Researcher: The target is the probable tautomerase XF_1725 from Pseudomonadota: MPHIIVKIAEGRSQPLKQELADRLAATMMDVLGLDSSAVSVAVEDVPMQDWMQQVYGPDIETAGERLLKRPGYGQLASPPEE

The starting minibinder is: PSEEEAEEGVQAMEEFMMFHLEVVAALKRKGEEKKVKQVEALFQSSGSKIRSIMAANGGVTRAEVLAHFRDFKAKVAKVLAQ

Here is the predicted structure of the unmutated complex.
């Protein structure tokens, strides 16, 4: 029974967040071979000024092997190409 | 602001967040921990002001975000020159 928690910077509309949740649920159903009743998605707003200490630090920088898709920004970003 | 205008405001907020994280990453690589704290305090101040606009107006425009972003860049430049 998978569950996604999306942490997103504040300011996106509720219809956009609902569309995101619907698409993520459909992806879990397709990839994992599950029906709708087995999956859930929560969307959590994070104030922009709190992103580093609430998300980037505790969830991204410390994820180690759990980080299957890396960000292109911050300490974990590769140097930009010229 | 319209939904489209508010969406452009959030995209500008994400540009601002990425800039802040890149400045902090560069300062941390140089061991400039005092300057890191100064930049973080400036970002907290800017983010709180933007969040107040969003609360009062039901969103924030790109122009409003970029005004605060420009002010932040000027203050960061003074910190980096120390």
């Amino acid at each position: 029974m998978p569950h996604i928690i999306v942490k997103i910077a504040e300011g996106r509309s509720q219809p956009l967040k609902q569309e995101l949740a619907d698409r993520l649920a459909a992806t879990m159903m397709d990839v994992l071979g599950l029906d709708s009743s087995a999956v859930s998605v929560a969307v959590e707003d994070v104030p922009m000024q709190d992103w580093m200490q609430q998300v980037y630090g505790p969830d991204i920088e410390t994820a180690g092997e759990r980080l299957l898709k890396r960000p292109g920004y911050g300490q974990l970003a590769s140097p930009p190409e010229e | 602001p319209s939904e489209e205008e508010a969406e452009e405001g959030v995209q500008a907020m994400e540009e601002f967040m990425m800039f802040h994280l890149e400045v902090v990453a560069a300062l941390k690589r140089k061991g400039e921990e005092k300057k890191v704290k100064q930049v973080e305090a400036l970002f907290q101040s800017s983010g709180s002001k933007i969040r107040s606009i969003m609360a009062a107006n039901g969103g924030v425009t790109r122009a409003e975000v970029l005004a605060h972003f420009r002010d932040f860049k000027a203050k960061v430049a003074k910190v980096l020159a120390q």

Modeller: All structures and effects on binding discussed here are computed, not measured.

Researcher: What does M13F do in the binder's first helix?

Modeller: It is predicted to be tolerated. Either side chain rests against target M48, but the pose shifts. Some contacts form, such as binder E14 with target M48, while others go, such as binder M17 with target A9. With no net gain, the parent, our best design so far, stays.

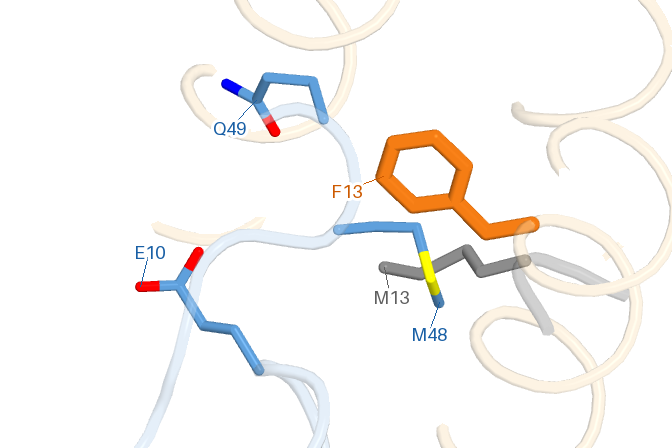
M13F with target E10, M48 and Q49, showing the old side chain in gray, the new one in orange and target residues in blue. Each close-up shows one of several predicted models, with close polar atoms joined by dashes; a bond that most other predictions lack is treated as absent in the text.

Researcher: And K28H, further along that helix?

Modeller: Predicted binding is about the same. Lysine only grazes target Q75, whereas histidine lies against it, but the closer contact brings no clear benefit. The parent keeps K28.

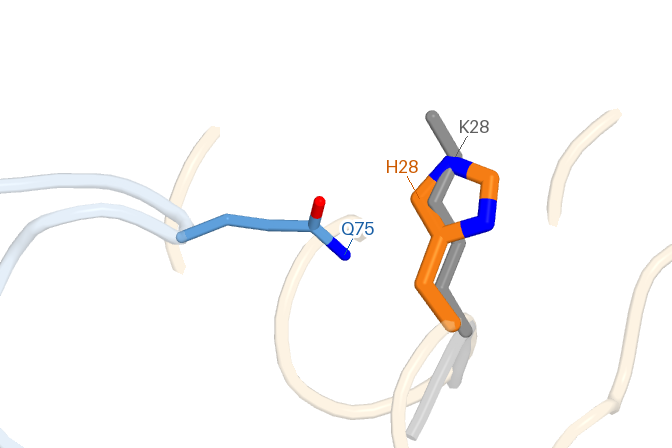
K28H beside target Q75.

Researcher: How does E40F fare in the second helix?

Modeller: This change is predicted to be neutral. A glutamate at the fringe of target M52 becomes an aromatic ring leaning on target Q53. The added hydrophobic surface seems to offer little here, and it is not kept.

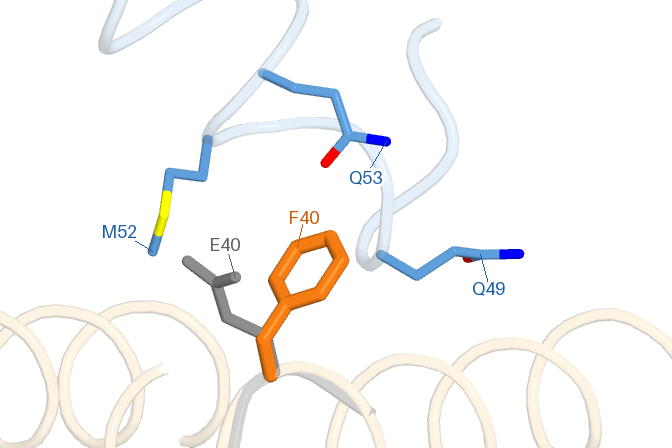
E40F with target Q49, M52 and Q53.

Researcher: What about R51N in the same helix?

Modeller: It is predicted to be tolerated. Arginine packs against target E10 and P47 and forms a salt bridge with that glutamate, while the shorter asparagine hardly reaches either. Binder M54 picks up contact with target E10, which may compensate. R51 stays.

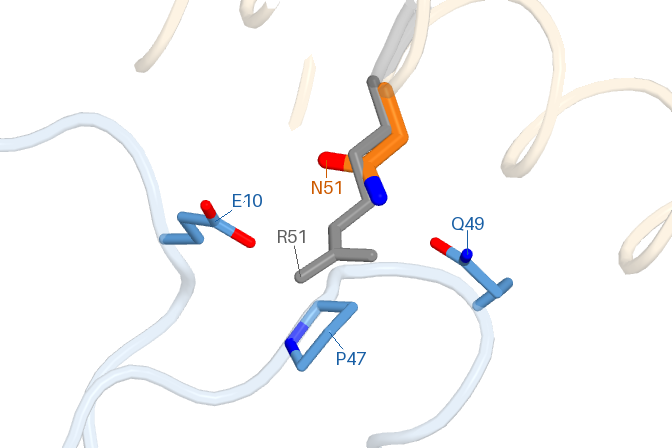
R51N with target E10, P47 and Q49.

Researcher: What happens with L21A in the first helix?

Modeller: It is predicted to boost binding greatly, and this variant becomes the parent. Leucine touches target M52, Y56 and Y73, while alanine retains only M52 and Y73. Binder V24 lets go of target M52, but binder K28 and M54 gain contact with target Q75 and E10, respectively. Leucine may be too bulky here, so that a smaller residue lets the helices settle better.

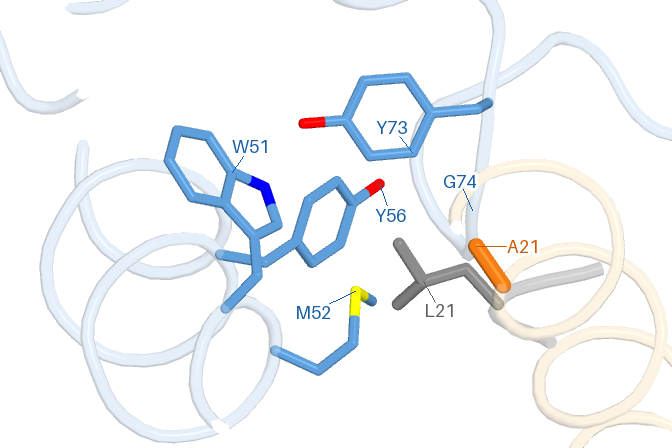
L21A with target W51, M52, Y56, Y73 and G74.

Researcher: And E22N, right beside it?

Modeller: That is predicted to be advantageous. In this parent the glutamate has no stable partner, whereas asparagine lies against target Y73 and hydrogen bonds to the backbone of target G74. A shorter, neutral amide, able to donate as well as accept hydrogen bonds, plausibly suits this loop better. N22 joins A21 in the parent.

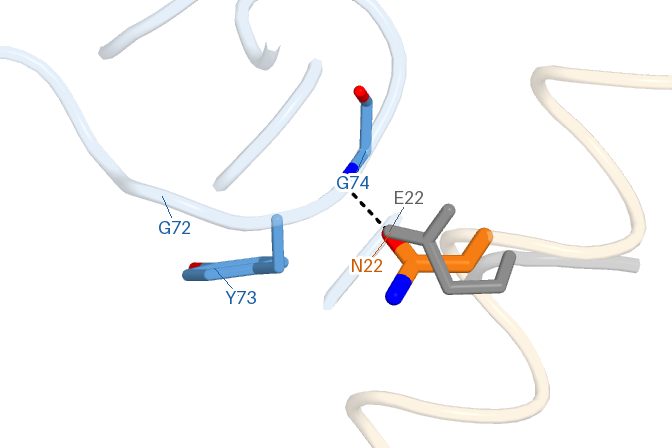
E22N with target G72, Y73 and G74.

Researcher: What does K28H do on this background?

Modeller: Again it is predicted to be tolerated. This time lysine sits against target Q75 and histidine only skims it. The ranking holds whichever residue makes the contact, so it probably matters little. K28 remains.

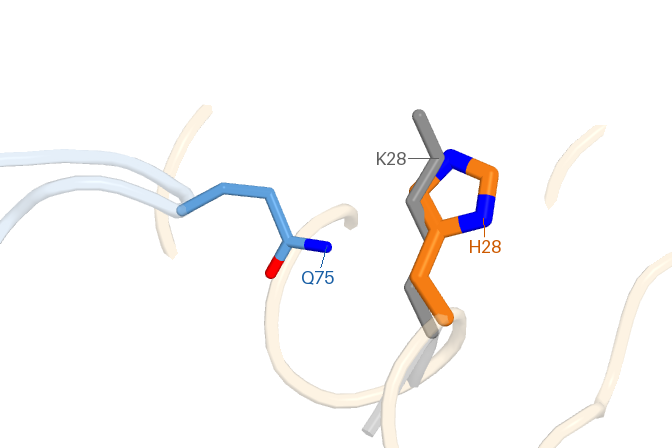
K28H near target Q75.

Researcher: What if binder position 21 shrinks further, with A21G?

Modeller: Little changes in predicted binding. Glycine gives up alanine's packing against target M52 and Y73, leaving faint contact with target M52 and G74. This suggests that avoiding bulk matters more than anything the methyl group touches. The parent keeps alanine.

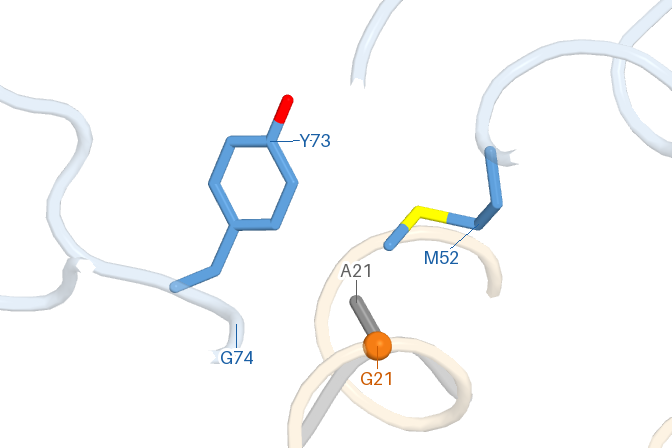
A21G with target M52, Y73 and G74.

Researcher: How about Q44I in the second helix?

Modeller: The prediction is neutral. Glutamine rests on target Q49, and the branched, nonpolar isoleucine largely loses that contact. This packing appears dispensable, and the change is not carried forward.

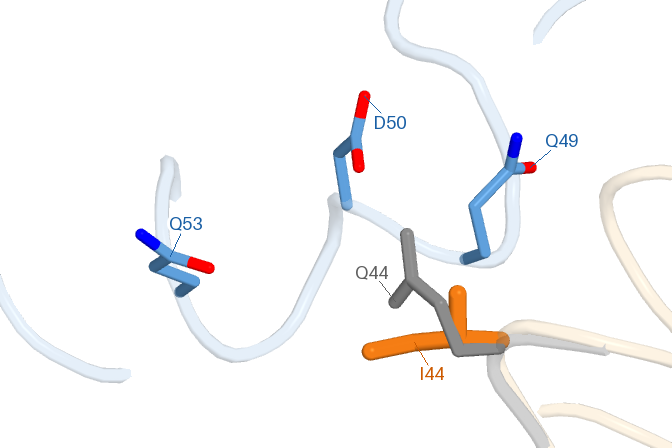
Q44I with target Q49, D50 and Q53.

Researcher: What comes of combining R29K in the first helix with A63E in the third?

Modeller: The pair is predicted to be tolerated. Arginine's hydrogen bond to the backbone of target Q75 disappears, and lysine finds no lasting replacement. Binder position 63 has no steady contact with either residue. The hydrogen bond seems inessential, at least in this combination, and the parent is unchanged.

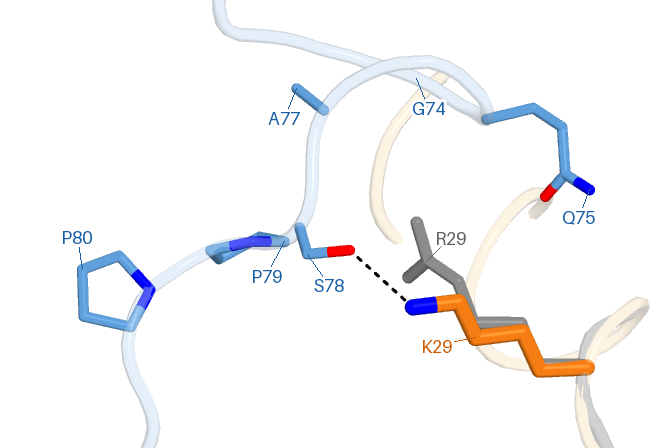
R29K with target G74, Q75, A77 and nearby residues.

Researcher: And F16M in the first helix with S48E in the second?

Modeller: Together they leave predicted binding about level. Methionine packs against target M48 as phenylalanine does, so either hydrophobic side chain appears to serve. Binder position 48 only brushes target Q49, whether serine or glutamate. Neither change is kept.

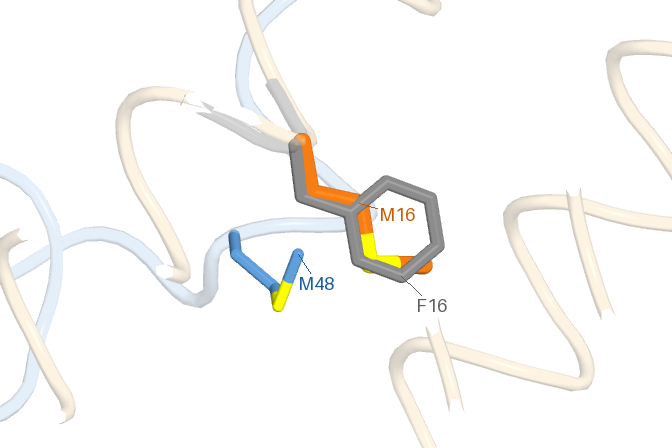
F16M beside target M48.

Researcher: What does H20Y do in the first helix?

Modeller: It is predicted to diminish binding. Histidine scarcely reaches target M52, and tyrosine packs against it, but binder M17 loses target A9 and binder I50 loses target M48. The larger ring may gain its contact by disturbing the fit nearby. H20 stays.

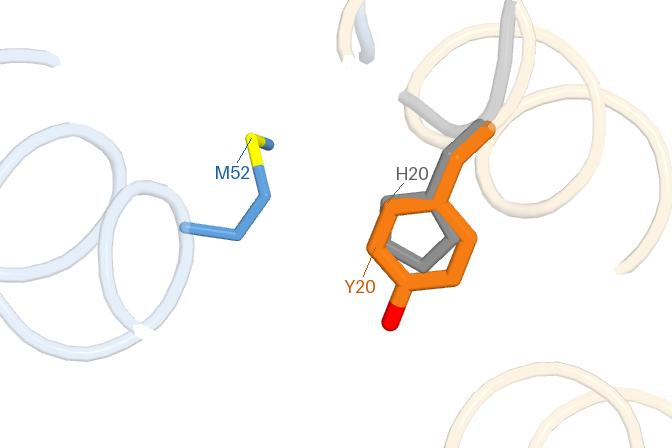
H20Y beside target M52.

Researcher: What about V10E, earlier in that helix?

Modeller: This change is predicted to be damaging. Like valine, the glutamate lies against target G11 and R12, and it adds a salt bridge to R12. However, binder E7 loses its own bridge to that arginine. With binder E7 and E14 already paired there in the parent, a third acid probably competes and crowds negative charge. Valine is retained.

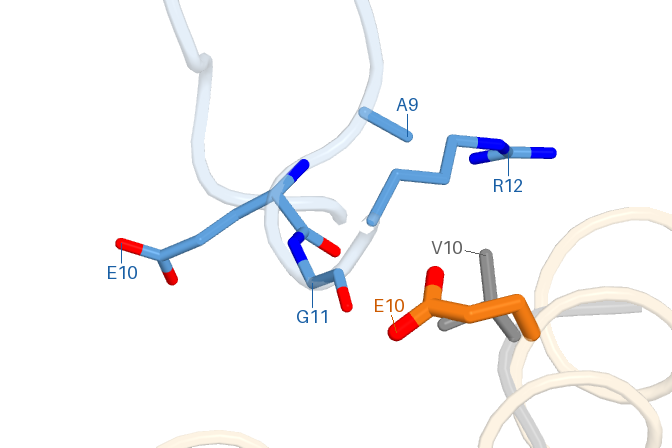
Binder V10E with target A9, E10, G11 and R12.

Researcher: How do E3D in the first helix and M54R in the second fare together?

Modeller: They are predicted to be tolerated. Arginine preserves methionine's packing against target E10 and adds a salt bridge, while neither acid at binder position 3 holds a target contact. Binder R51 already pairs with target E10, which may be why another bridge adds little. The parent stands.

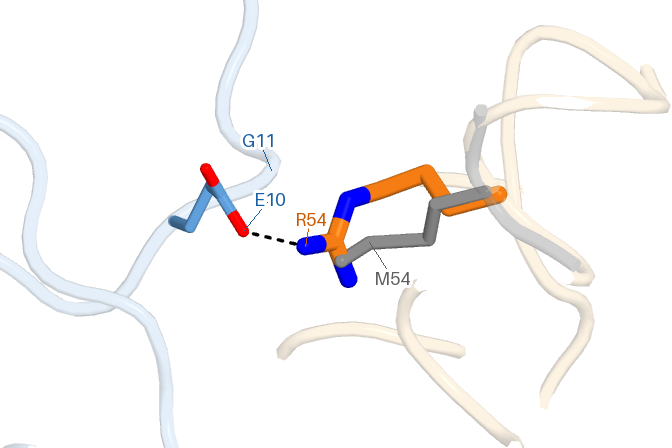
M54R with target E10 and G11.

Researcher: And Q44K with A55K, both in the second helix?

Modeller: This variant is predicted to be advantageous, and both changes enter the parent. Binder K44 keeps the contact with target Q49 and adds a salt bridge to target D50, while position 55 has no stable target contact before or after. Pairing with a previously unengaged acid is a plausible explanation, but neither change appears alone, so the credit cannot be assigned.

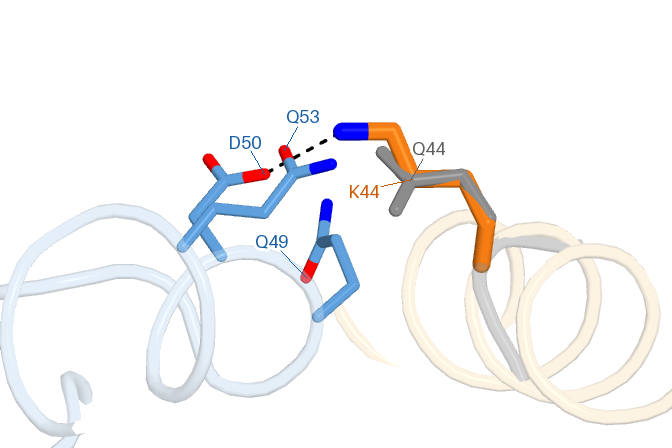
Q44K with target Q49, D50 and Q53.

Researcher: What happens with F43T in the same helix?

Modeller: It is predicted to diminish binding sharply. Phenylalanine covers target M48 and Q49, whereas the small, polar threonine just skims Q49. Binder I50 also loses target M48, and binder M17 and R51 lose packing against target A9 and E10, respectively, although binder E14 gains contact with A9. The ring appears to anchor the surrounding interface, and the parent keeps it.

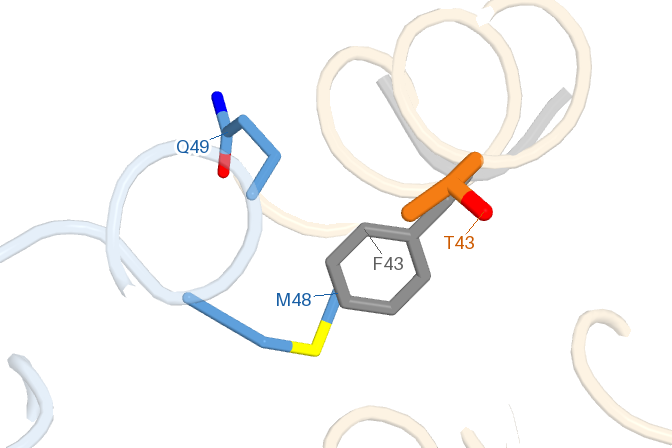
F43T with target M48 and Q49.

Researcher: What about A21L together with N22G in the first helix?

Modeller: The combination is predicted to be severely damaging and is not kept. Leucine again reaches target Y56 as well as M52 and Y73, and binder V24 regains target M52. Glycine loses asparagine's packing against target Y73 and its hydrogen bond to target G74. The result fits the earlier preference for a small residue at 21, though the loss of N22 may also contribute.

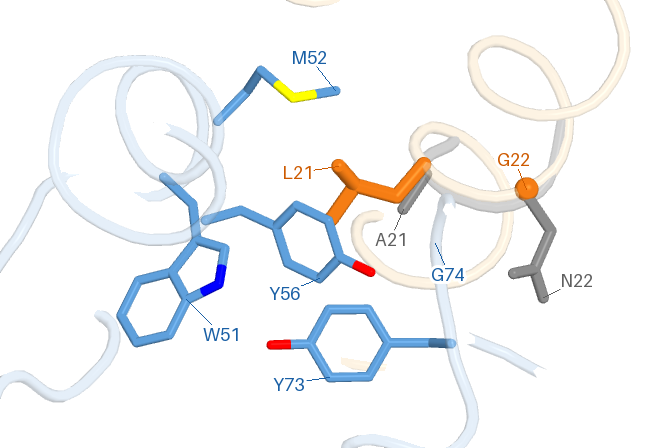
A21L and N22G with target W51, M52, Y56, Y73 and G74.

Researcher: Which design ranks best overall?

Modeller: The variant carrying L21A, E22N, Q44K and A55K is predicted to bind far better than the start, and its interface is modelled with confidence. Its sequence is: PSEEEAEEGVQAMEEFMMFHANVVAALKRKGEEKKVKQVEALFKSSGSKIRSIMKANGGVTRAEVLAHFRDFKAKVAKVLAQ

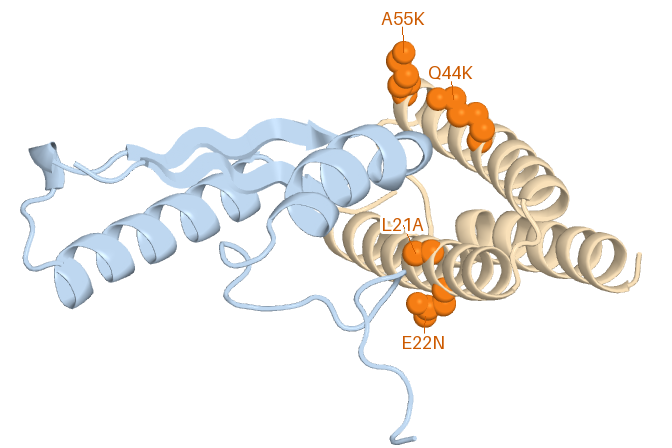
The whole final complex, with the target in pale blue, the binder in pale orange and side chains that differ from the start as orange spheres.

Researcher: What does this target want from a binder?

Modeller: The predictions favor a hydrophobic cluster around target M48, built from binder M13, F16, M17, F43 and I50. The large ring at 43 looks especially important, while phenylalanine and methionine both serve at 13 and 16. Toward target M52 and the Y73 to Q75 loop, they favor a small residue at binder position 21 and asparagine at 22 to bond with the loop's backbone, flanked by packing from binder M18 and A25.

Around this core, the favored design matches charges: binder E7 and E14 with target R12, binder R51 with target E10, and binder K44 with target D50. The R51 bridge appears replaceable, and the evidence for K44 comes only alongside K55.

On the binder, the predictions argue against leucine at 21, tyrosine at 20, another acid at 10 and a small polar residue such as threonine at 43. They also reward overall fit above added contacts, since a side chain that touches more of the target can cost its neighbors theirs.